The target is arsenite methyltransferase from the Parcubacteria group.

Target sequence: MFTDPQKNIEALGLAPGMHVADLGAGSGFYVLEAAKRVGDSGRVYAVDVQKDLLQKIKNRAGLEHLFNIEVIWGNVEKIGGTKLKEGSMDLVIASNILFQVEAKNDFIGEAKRILKPKGRVFLIDWSDSFGGMGPAKEAVVLPKDARRLFEAGGFVFEREIKAGDHHYGLVFKKI

Starting binder sequence: AKELWLKFLLGVALVQVKKIKARGGDPQLDVDWVVEDMEYQVKKITRGFPGKLSDEEVREVAREVREFMERELAK

Predicted starting complex, target first:
């Protein structure tokens, strides 16, 4: 694990009852942390293309007695690909995914589609190649480029969050 | 490249061991989760790029990190 999900989630100020989607949920560290924060009145949706990762998230949630997590096998690079209802999420988490997606505009459009009015995206991604142990320099999406992409996609940059070494955290709000 | 990755990931693993000890619960479940995430993240970062670890090398690094964490947690 290259970031601190607990610390990063704390900076967001999640409230009980929020609905949160993790696009490209991976191993589920943000999913479980968000689920603890939004409580039984909220819900966290873990979306990923890898079914085995989603099964592991489901199993881990059961072991920790977290019953407000839903796993969804979906394509986050396609409009409608999350299978989530339009305008249903308070927050979208995009952790270490933007550098990897090819259809970045569709990824951002899908995040916008599922967010409620004034909903937010929390973007965490690599700020550099970390001497070859991070993404190739060409794949790195610098903070200024991430801001440009999200602003063109109908978001307003709200604030920066310190996301740990070799990473940045940006919060965007749906217009 | 494998040796550099291993040195880096062992440093991360030591931080995670400290967090696991502080959290309580079943440390083996936490070790499994951390190591699986490291393997996933390394594969994701290195996929398709020259000079990257093979799938076998990633598994070897993950195995060594797991053994390290288990030893540190047993102390």
């Amino acid at each position: 694990m290259f970031t601190d999900p607990q610390k990063n989630i704390e900076a967001l100020g999640l409230a009980p009852g929020m609905h949160v989607a993790d696009l490209g949920a991976g191993s589920g560290f943000y999913v479980l942390e968000a689920a603890k924060r939004v409580g039984d009145s909220g819900r966290v949706y873990a979306v990923d293309v890898q079914k085995d990762l989603l099964q592991k998230i489901k199993n881990r949630a059961g072991l920790e007695h977290l019953f407000n997590i839903e796993v969804i096998w979906g394509n986050v690079e396609k409009i409608g690909g999350t299978k989530l209802k339009e305008g249903s999420m308070d927050l979208v988490i995009a952790s270490n995914i933007l550098f990897q997606v090819e259809a970045k505009n569709d990824f951002i459009g899908e995040a916008k589609r599922i967010l409620k009015p004034k909903g937010r995206v929390f973007l965490i991604d690599w700020s550099d190649s970390f001497g070859g142990m991070g993404p190739a320099k060409e794949a790195v999406v610098l903070p200024k480029d991430a801001r440009r992409l999200f602003e063109a996609g109908g978001f307003v940059f709200e604030r920066e969050i310190k996301a740990g070494d070799h990473h940045y955290g940006l919060v965007f709000k749906k217009i | 490249a494998k040796e550099l990755w291993l040195k880096f990931l062992l440093g991360v693993a030591l931080v995670q061991v400290k967090k696991i000890k502080a959290r309580g619960g079943d440390p083996q479940l936490d070790v499994d989760w951390v190591v699986e995430d490291m393997e996933y993240q390394v594969k994701k970062i290195t996929r398709g790029f020259p000079g990257k670890l093979s799938d076998e090398e990633v598994r070897e690094v993950a195995r060594e990190v797991r053994e390290f964490m288990e030893r540190e947690l047993a102390k």

Nothing here is measured in a laboratory: every structure is computed, and each mutation's effect is judged from the predicted interface.

## Step 1: Trp33Phe

Trp33, in the binder's second helix, hydrogen-bonds to the backbone of target Ser27 and packs against target Phe29, Leu32 and Arg60. There is reason to expect that Trp33Phe makes binding much weaker, and the starting design remains the parent. The mutant cannot be placed reliably on the target. Phenylalanine is smaller and lacks the indole NH, so it probably sacrifices both packing and the hydrogen bond.

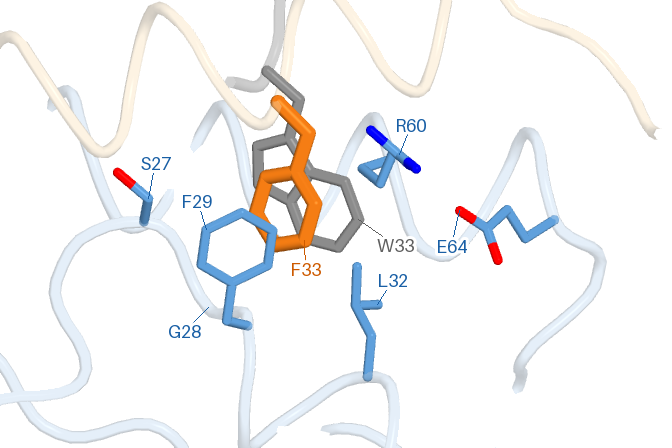
Trp33Phe, with the old side chain in gray, the new one in orange, and target residues including Ser27, Phe29, Leu32 and Arg60 in blue. Each close-up shows one of several predicted models, with close polar atoms joined by dashes; the text follows the consensus of the predictions, so the two can differ.

## Step 2: Phe8Met and Met38Glu

Phe8, in the binder's first helix, lies against target Phe2, Phe130 and Met133, while Met38, in the second, grazes target Met1. In the model, Phe8Met with Met38Glu renders the binder far less sticky toward the target, and neither is kept. No convincing complex emerges. Losing a rigid ring among hydrophobic partners could be responsible, as could introducing a charge near target Met1.

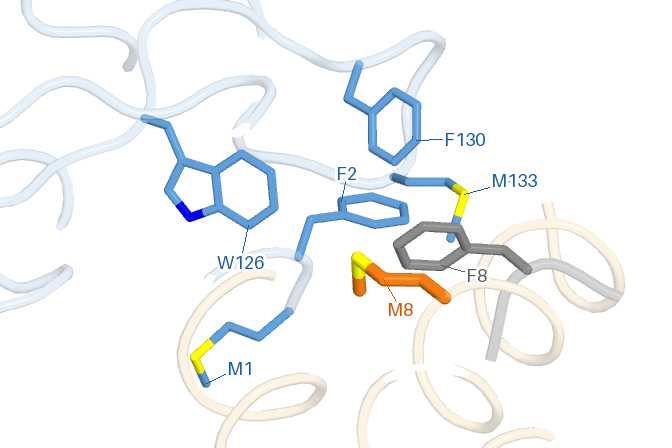
Phe8Met, with target Phe2, Phe130 and Met133.

## Step 3: Trp33Phe and Lys52Thr

Trp33Phe again replaces the indole beside target Ser27 and Phe29, now together with Lys52Thr, at a binder loop residue that brushes target Gly132 and Gly134. The prediction suggests poorer binding, and the parent stays. The drop is smaller than with Trp33Phe alone, but the binding mode is again uncertain, so there is little basis for saying that threonine compensates.

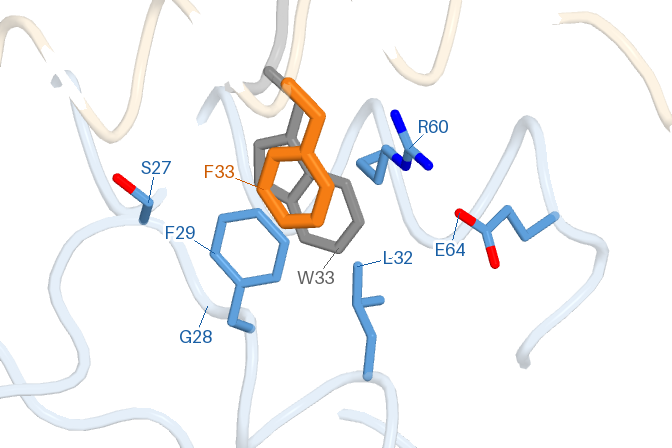
Trp33Phe, with target Ser27, Phe29, Leu32 and Arg60.

## Step 4: Leu4Ile

Leu4, near the start of the binder's first helix, rests on target Met133. Should Leu4Ile be adopted, the target is predicted to be held about equally tightly, so leucine stays. Ile4 makes the same contact, which apparently accepts either branching pattern in a hydrophobic side chain of this size.

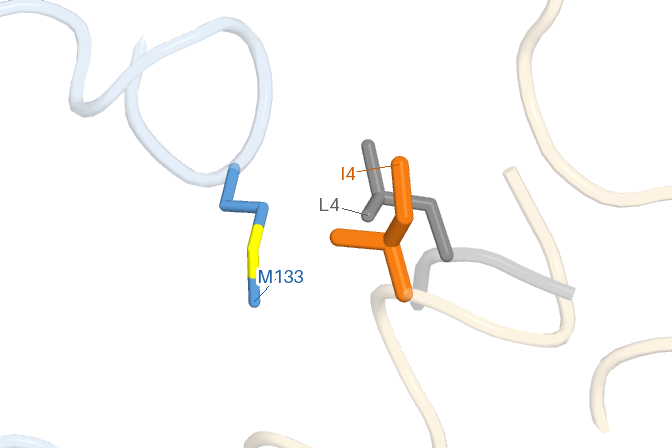
Leu4Ile, with target Met133.

## Step 5: Trp5Ala

The neighboring binder residue, Trp5, also packs on target Met133. With Trp5Ala, the binder likely ranks above the parent in predicted binding, and this design becomes the new parent. Ala5 still touches Met133, while binder Leu4 gains contact with target Phe130 and Gly131, and binder Leu9 with target Met133. Removing the bulky indole probably lets the helix settle closer to this target loop.

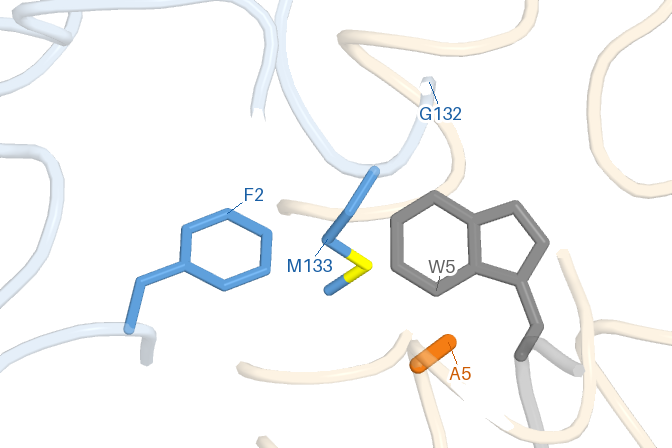
Trp5Ala, with target Phe2, Gly132 and Met133.

## Step 6: Lys52Ser

In the new parent, the binder's loop residue Lys52 hydrogen-bonds to the backbone of target Gly132 and Gly134. Lys52Ser leaves an about equally good predicted binder and is not carried forward. The short serine only skims Gly132, so the lysine's bonds seem to add little, as is common for flexible side chains that water can satisfy equally well.

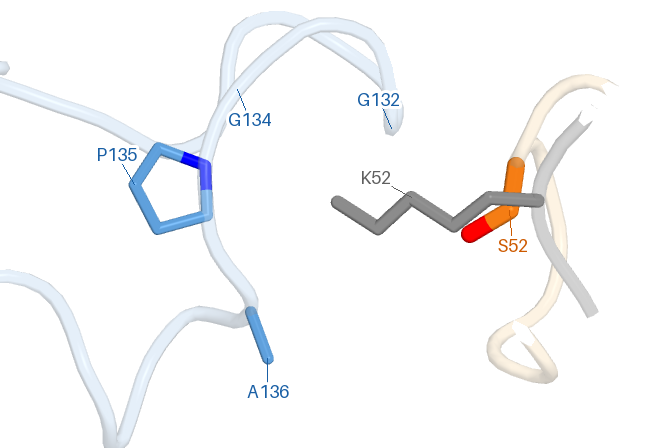
Lys52Ser, with target Gly132, Gly134 and Pro135.

## Step 7: Asp30Tyr

Asp30, in the binder's second helix, forms a salt bridge with target Arg60 but also sits near the like charge of target Glu64. There is reason to expect that Asp30Tyr makes binding weaker, and aspartate is retained. Tyr30 packs against Glu64 and hydrogen-bonds to it, but the salt bridge is gone. Pairing with Arg60 appears to be worth more than relieving the repulsion.

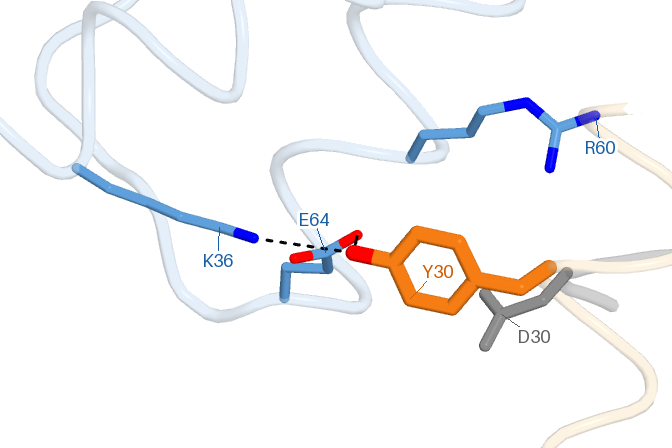
Asp30Tyr, with target Lys36, Arg60 and Glu64.

## Step 8: Asp37Ser

Further along that helix, Asp37 hydrogen-bonds to target Ser27 and the backbone of target Met1, and packs against these residues and target Phe29. As modelled, Asp37Ser renders the binder far less sticky toward the target, and it is discarded. No dependable binding mode is found. Serine, shorter and uncharged, probably cannot bridge the target's N-terminus and its Ser27 loop as the carboxylate does.

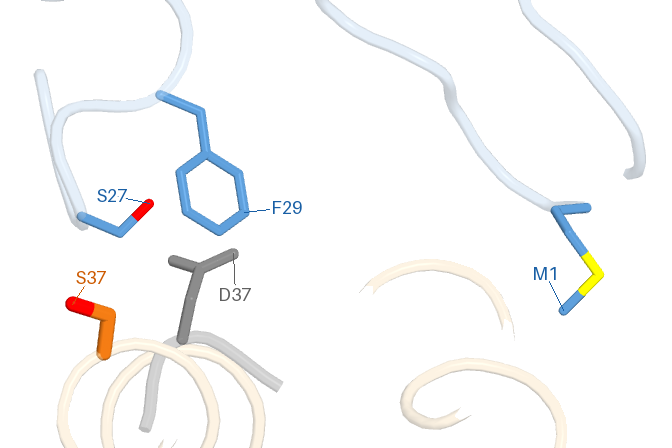
Asp37Ser, with target Met1, Ser27 and Phe29.

## Step 9: Val12Thr

Val12, in the binder's first helix, packs on target Met1 and Phe2. The computed result for Val12Thr suggests poorer binding, so valine remains. Thr12 keeps Met1 but loses Phe2, and binder Val34 and Ile45 lose contact with target Met1 and Phe99, respectively. Because threonine is nearly the same shape as valine, the likely cause is a hydroxyl in a hydrophobic setting.

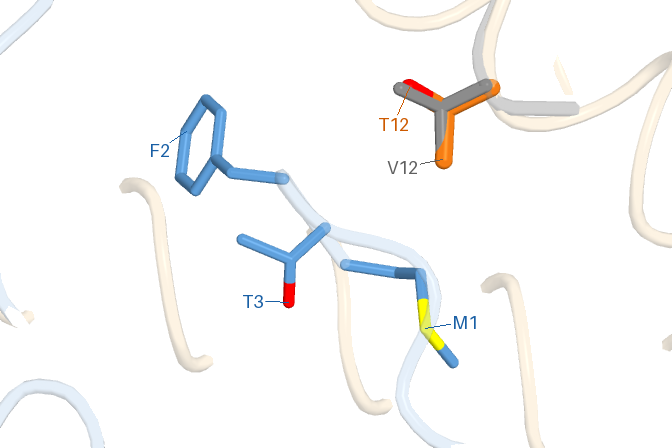
Val12Thr, with target Met1, Phe2 and Thr3.

## Step 10: Ile45Thr

Ile45, late in the binder's second helix, contacts target Phe2, Phe99, Trp126 and Gly134. Should Ile45Thr be adopted, the target is expected to be held more tightly, and the mutant becomes the parent. Thr45 trades Phe2 for target Pro135 and keeps the other partners. Elsewhere, binder Tyr40 leaves target Gly26, binder Lys44 leaves target Phe99, and binder Lys52 loses its bond to target Gly134. These contacts do not explain the gain, although a smaller side chain may fit more comfortably.

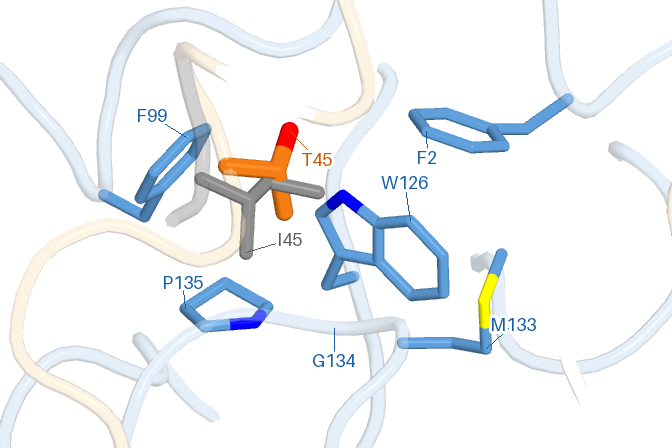
Ile45Thr, with target Phe2, Phe99, Trp126, Gly134 and Pro135.

## Step 11: Lys19Arg and Gln41Phe

Lys19, in the binder's first helix, forms a salt bridge with target Asp4 and a hydrogen bond with target Gln6. Gln41, in the second, lies against target Phe2. With Lys19Arg and Gln41Phe, the binder likely ranks far below the parent in predicted binding, and both are dropped. Its position on the target becomes uncertain. Arginine preserves the charge, making crowding by the new phenyl ring a plausible cause, but neither mutation is tested alone.

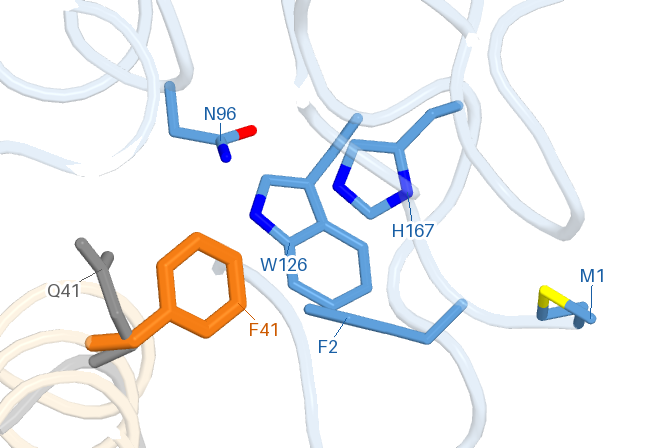
Gln41Phe, with target Met1, Phe2, Asn96 and Trp126.

## Step 12: Asp37Tyr and Tyr40Gln

Binder Asp37 links target Met1 and Ser27, while Tyr40, a helical turn away, hydrogen-bonds to target Gln50 and packs on target Leu53. Asp37Tyr with Tyr40Gln leaves a much weaker predicted binder, so the parent stands. The model yields no trustworthy arrangement. As in step 8, losing the carboxylate may be enough to account for this, and the effect of Tyr40Gln cannot be separated.

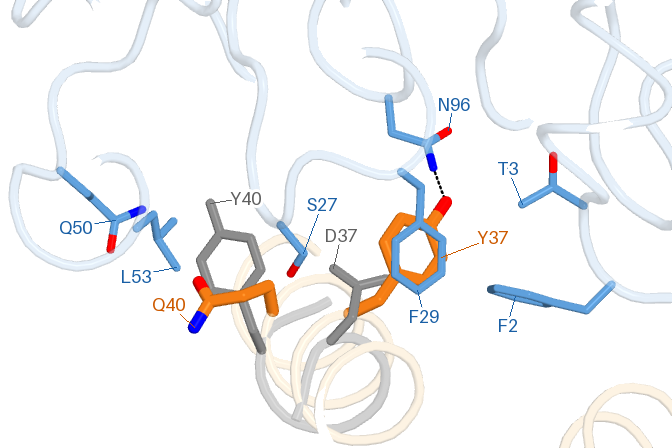
Asp37Tyr and Tyr40Gln, with target Ser27, Phe29, Gln50 and Leu53.

## Step 13: Leu4Tyr and Leu29Phe

Binder Leu4 now packs on target Phe130 and Gly131, and Leu29, in the second helix, makes a backbone hydrogen bond with target Arg60. There is reason to expect that Leu4Tyr with Leu29Phe makes binding much weaker, and both leucines stay. Tyr4 has no persistent target contact, and Phe29 of the binder packs on target Leu63 in place of the Arg60 bond. Binder Lys44 regains target Phe99 and binder Thr45 bonds to the backbone of target Met133, apparently without making up the loss. Either larger ring could be unsettling the fit.

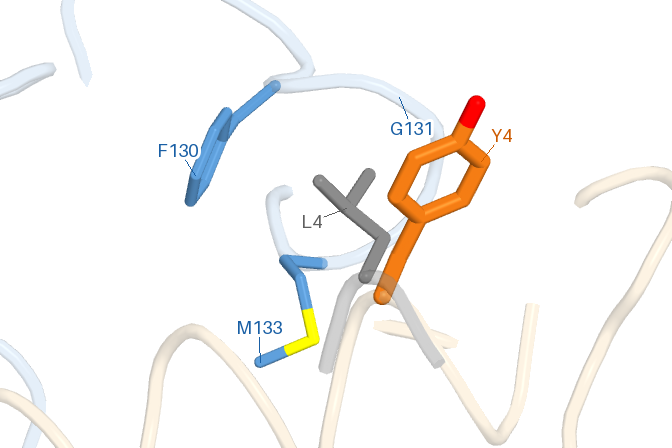
Leu4Tyr, with target Phe130, Gly131 and Met133.

## Step 14: Ala22Lys

Ala22, toward the end of the binder's first helix, makes no lasting contact with the target. In the prediction, Ala22Lys renders the binder no more or less sticky, and it is not retained. Lys22 finds no steady partner either, so the added charge presumably sits in solvent.

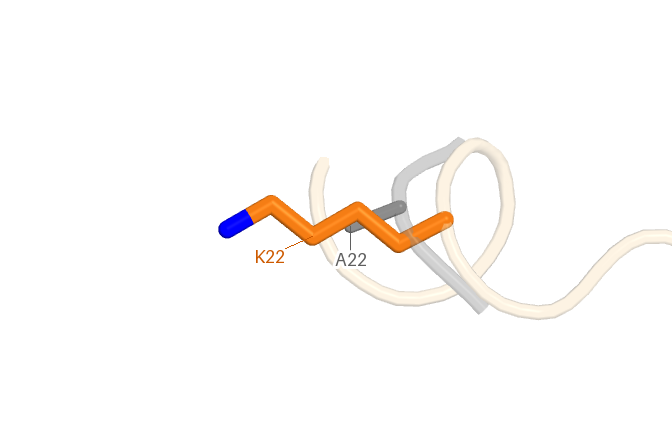
Ala22Lys, with no target residue close enough to be drawn.

## Step 15: Phe8Met and Val12Lys

In the binder's first helix, Phe8 packs on target Phe2 and Phe130, and Val12 on target Met1 and Phe2. Modelling Phe8Met with Val12Lys suggests much poorer binding, and the parent is unchanged. Both new residues lose Phe2, with Met8 keeping Phe130 and Lys12 keeping Met1. Surrounding contacts shift: binder Gln16 and Asp37 stop packing on target Met1, for example, while binder Leu9 starts. Disrupting the hydrophobic cover of Phe2 is a likely cause, consistent with steps 2 and 9, though each mutation's share is unknown.

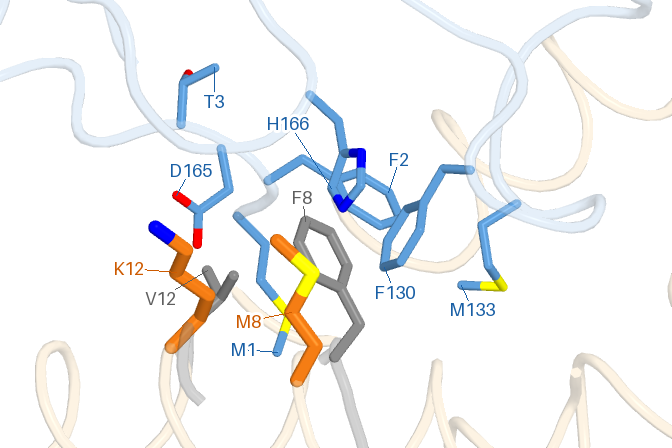
Phe8Met and Val12Lys, with target Met1, Phe2, Phe130 and Met133.

## Step 16: Gln16Glu

Gln16, in the same helix, packs on target Met1. Should Gln16Glu be adopted, the target is predicted to be held more weakly, so glutamine stays. Glu16 keeps that contact but brings a negative charge close to target Asp4, and binder Lys19 loses its hydrogen bond to target Gln6. With side-chain size almost unchanged, repulsion is the simplest explanation.

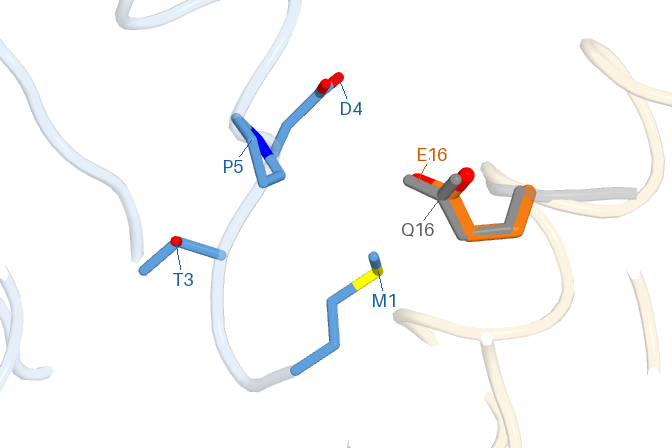
Gln16Glu, with target Met1, Thr3 and Asp4.

## Step 17: Met38Leu

Met38, in the binder's second helix, packs on target Met1 in the current parent. With Met38Leu, the binder likely ranks below the parent in predicted binding, and methionine is kept. Leu38 hardly reaches Met1, and binder Val12 loses its contact with that residue too. Hydrophobicity alone seems insufficient, and methionine's length and flexibility probably matter.

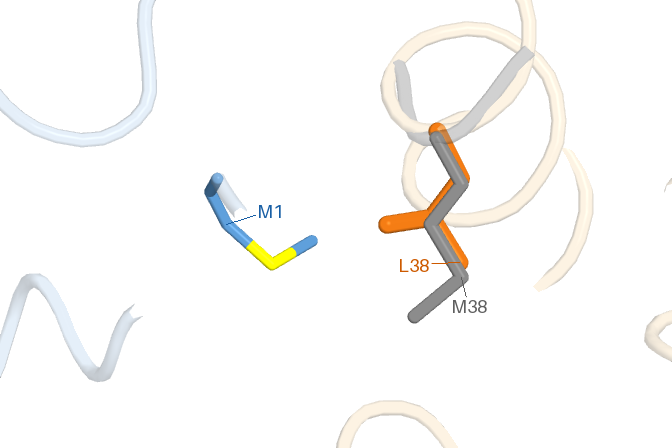
Met38Leu, with target Met1.

## Step 18: Lys19His and Phe49Asn

Binder Lys19 pairs with target Asp4 and Gln6, while Phe49, in the loop after the second helix, lies on target Gly132 and Ala136. Lys19His with Phe49Asn leaves a stronger predicted binder, and both are carried forward.

His19 replaces the salt bridge with a hydrogen bond to Asp4 and packs on Asp4 and Gln6. Asn49 keeps the old contacts, adds packing on target Pro135, and hydrogen-bonds to target Ser129 and the backbone of target Gly134 and Pro135. Binder Val15 gains target Asp4 and binder Thr45 reaches target Phe2, although some contacts lapse, including binder Lys44's bond to target Asn96. An amide plausibly suits a glycine-rich loop with accessible backbone, but the gain can be assigned only to the pair.

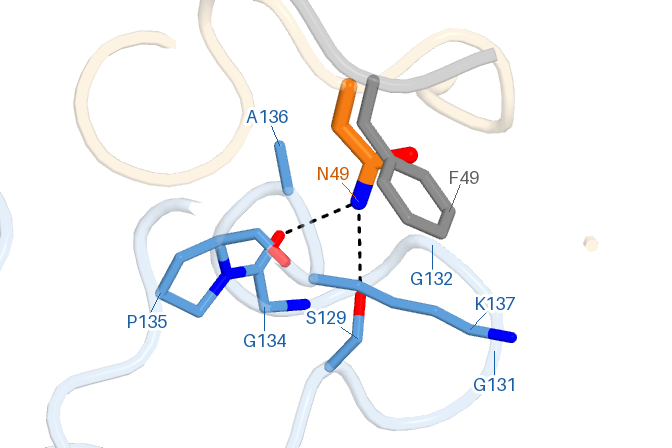
Phe49Asn, with target Ser129, Gly132, Gly134, Pro135 and Ala136.

## What the predictions favor

The best design carries Trp5Ala, Lys19His, Ile45Thr and Phe49Asn. Its interface is modelled with confidence, and its predicted binding is far better than that of the starting design.

Final binder sequence: AKELALKFLLGVALVQVKHIKARGGDPQLDVDWVVEDMEYQVKKTTRGNPGKLSDEEVREVAREVREFMERELAK

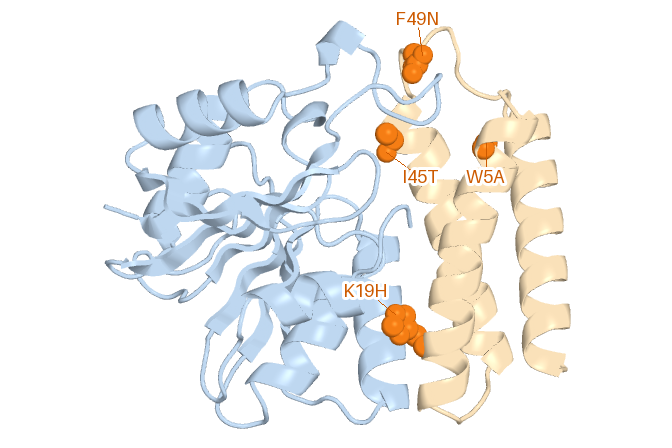
The final complex, with the target in pale blue, the binder in pale orange, and side chains that differ from the start as orange spheres.

The predictions favor a binder that surrounds the target's Met1 and Phe2 with hydrophobic side chains, notably Val12, the flexible Met38 and probably the aromatic Phe8, with neutral Gln16 alongside. On the second helix, they favor Asp37 bridging target Met1 and Ser27, the large hydrogen-bonding Trp33 against target Ser27 and Phe29, and acidic Asp30 opposite target Arg60.

Along the target loop from Ser129 to Ala136, modest side chains fare well: leucine or isoleucine at binder position 4, alanine at 5 and threonine at 45. The polar Asn49 on that loop and His19 beside target Asp4 are supported as a pair. Binder positions 22 and 52 appear to matter little.

The changes to avoid, by these predictions, are replacing binder Trp33, Asp37 or Asp30, making position 12 polar, shortening Met38, placing an acid at 16 near target Asp4, and restoring bulk at 5. New aromatic rings at 4, 29 and 41 also warrant caution, although each is tested only alongside another mutation.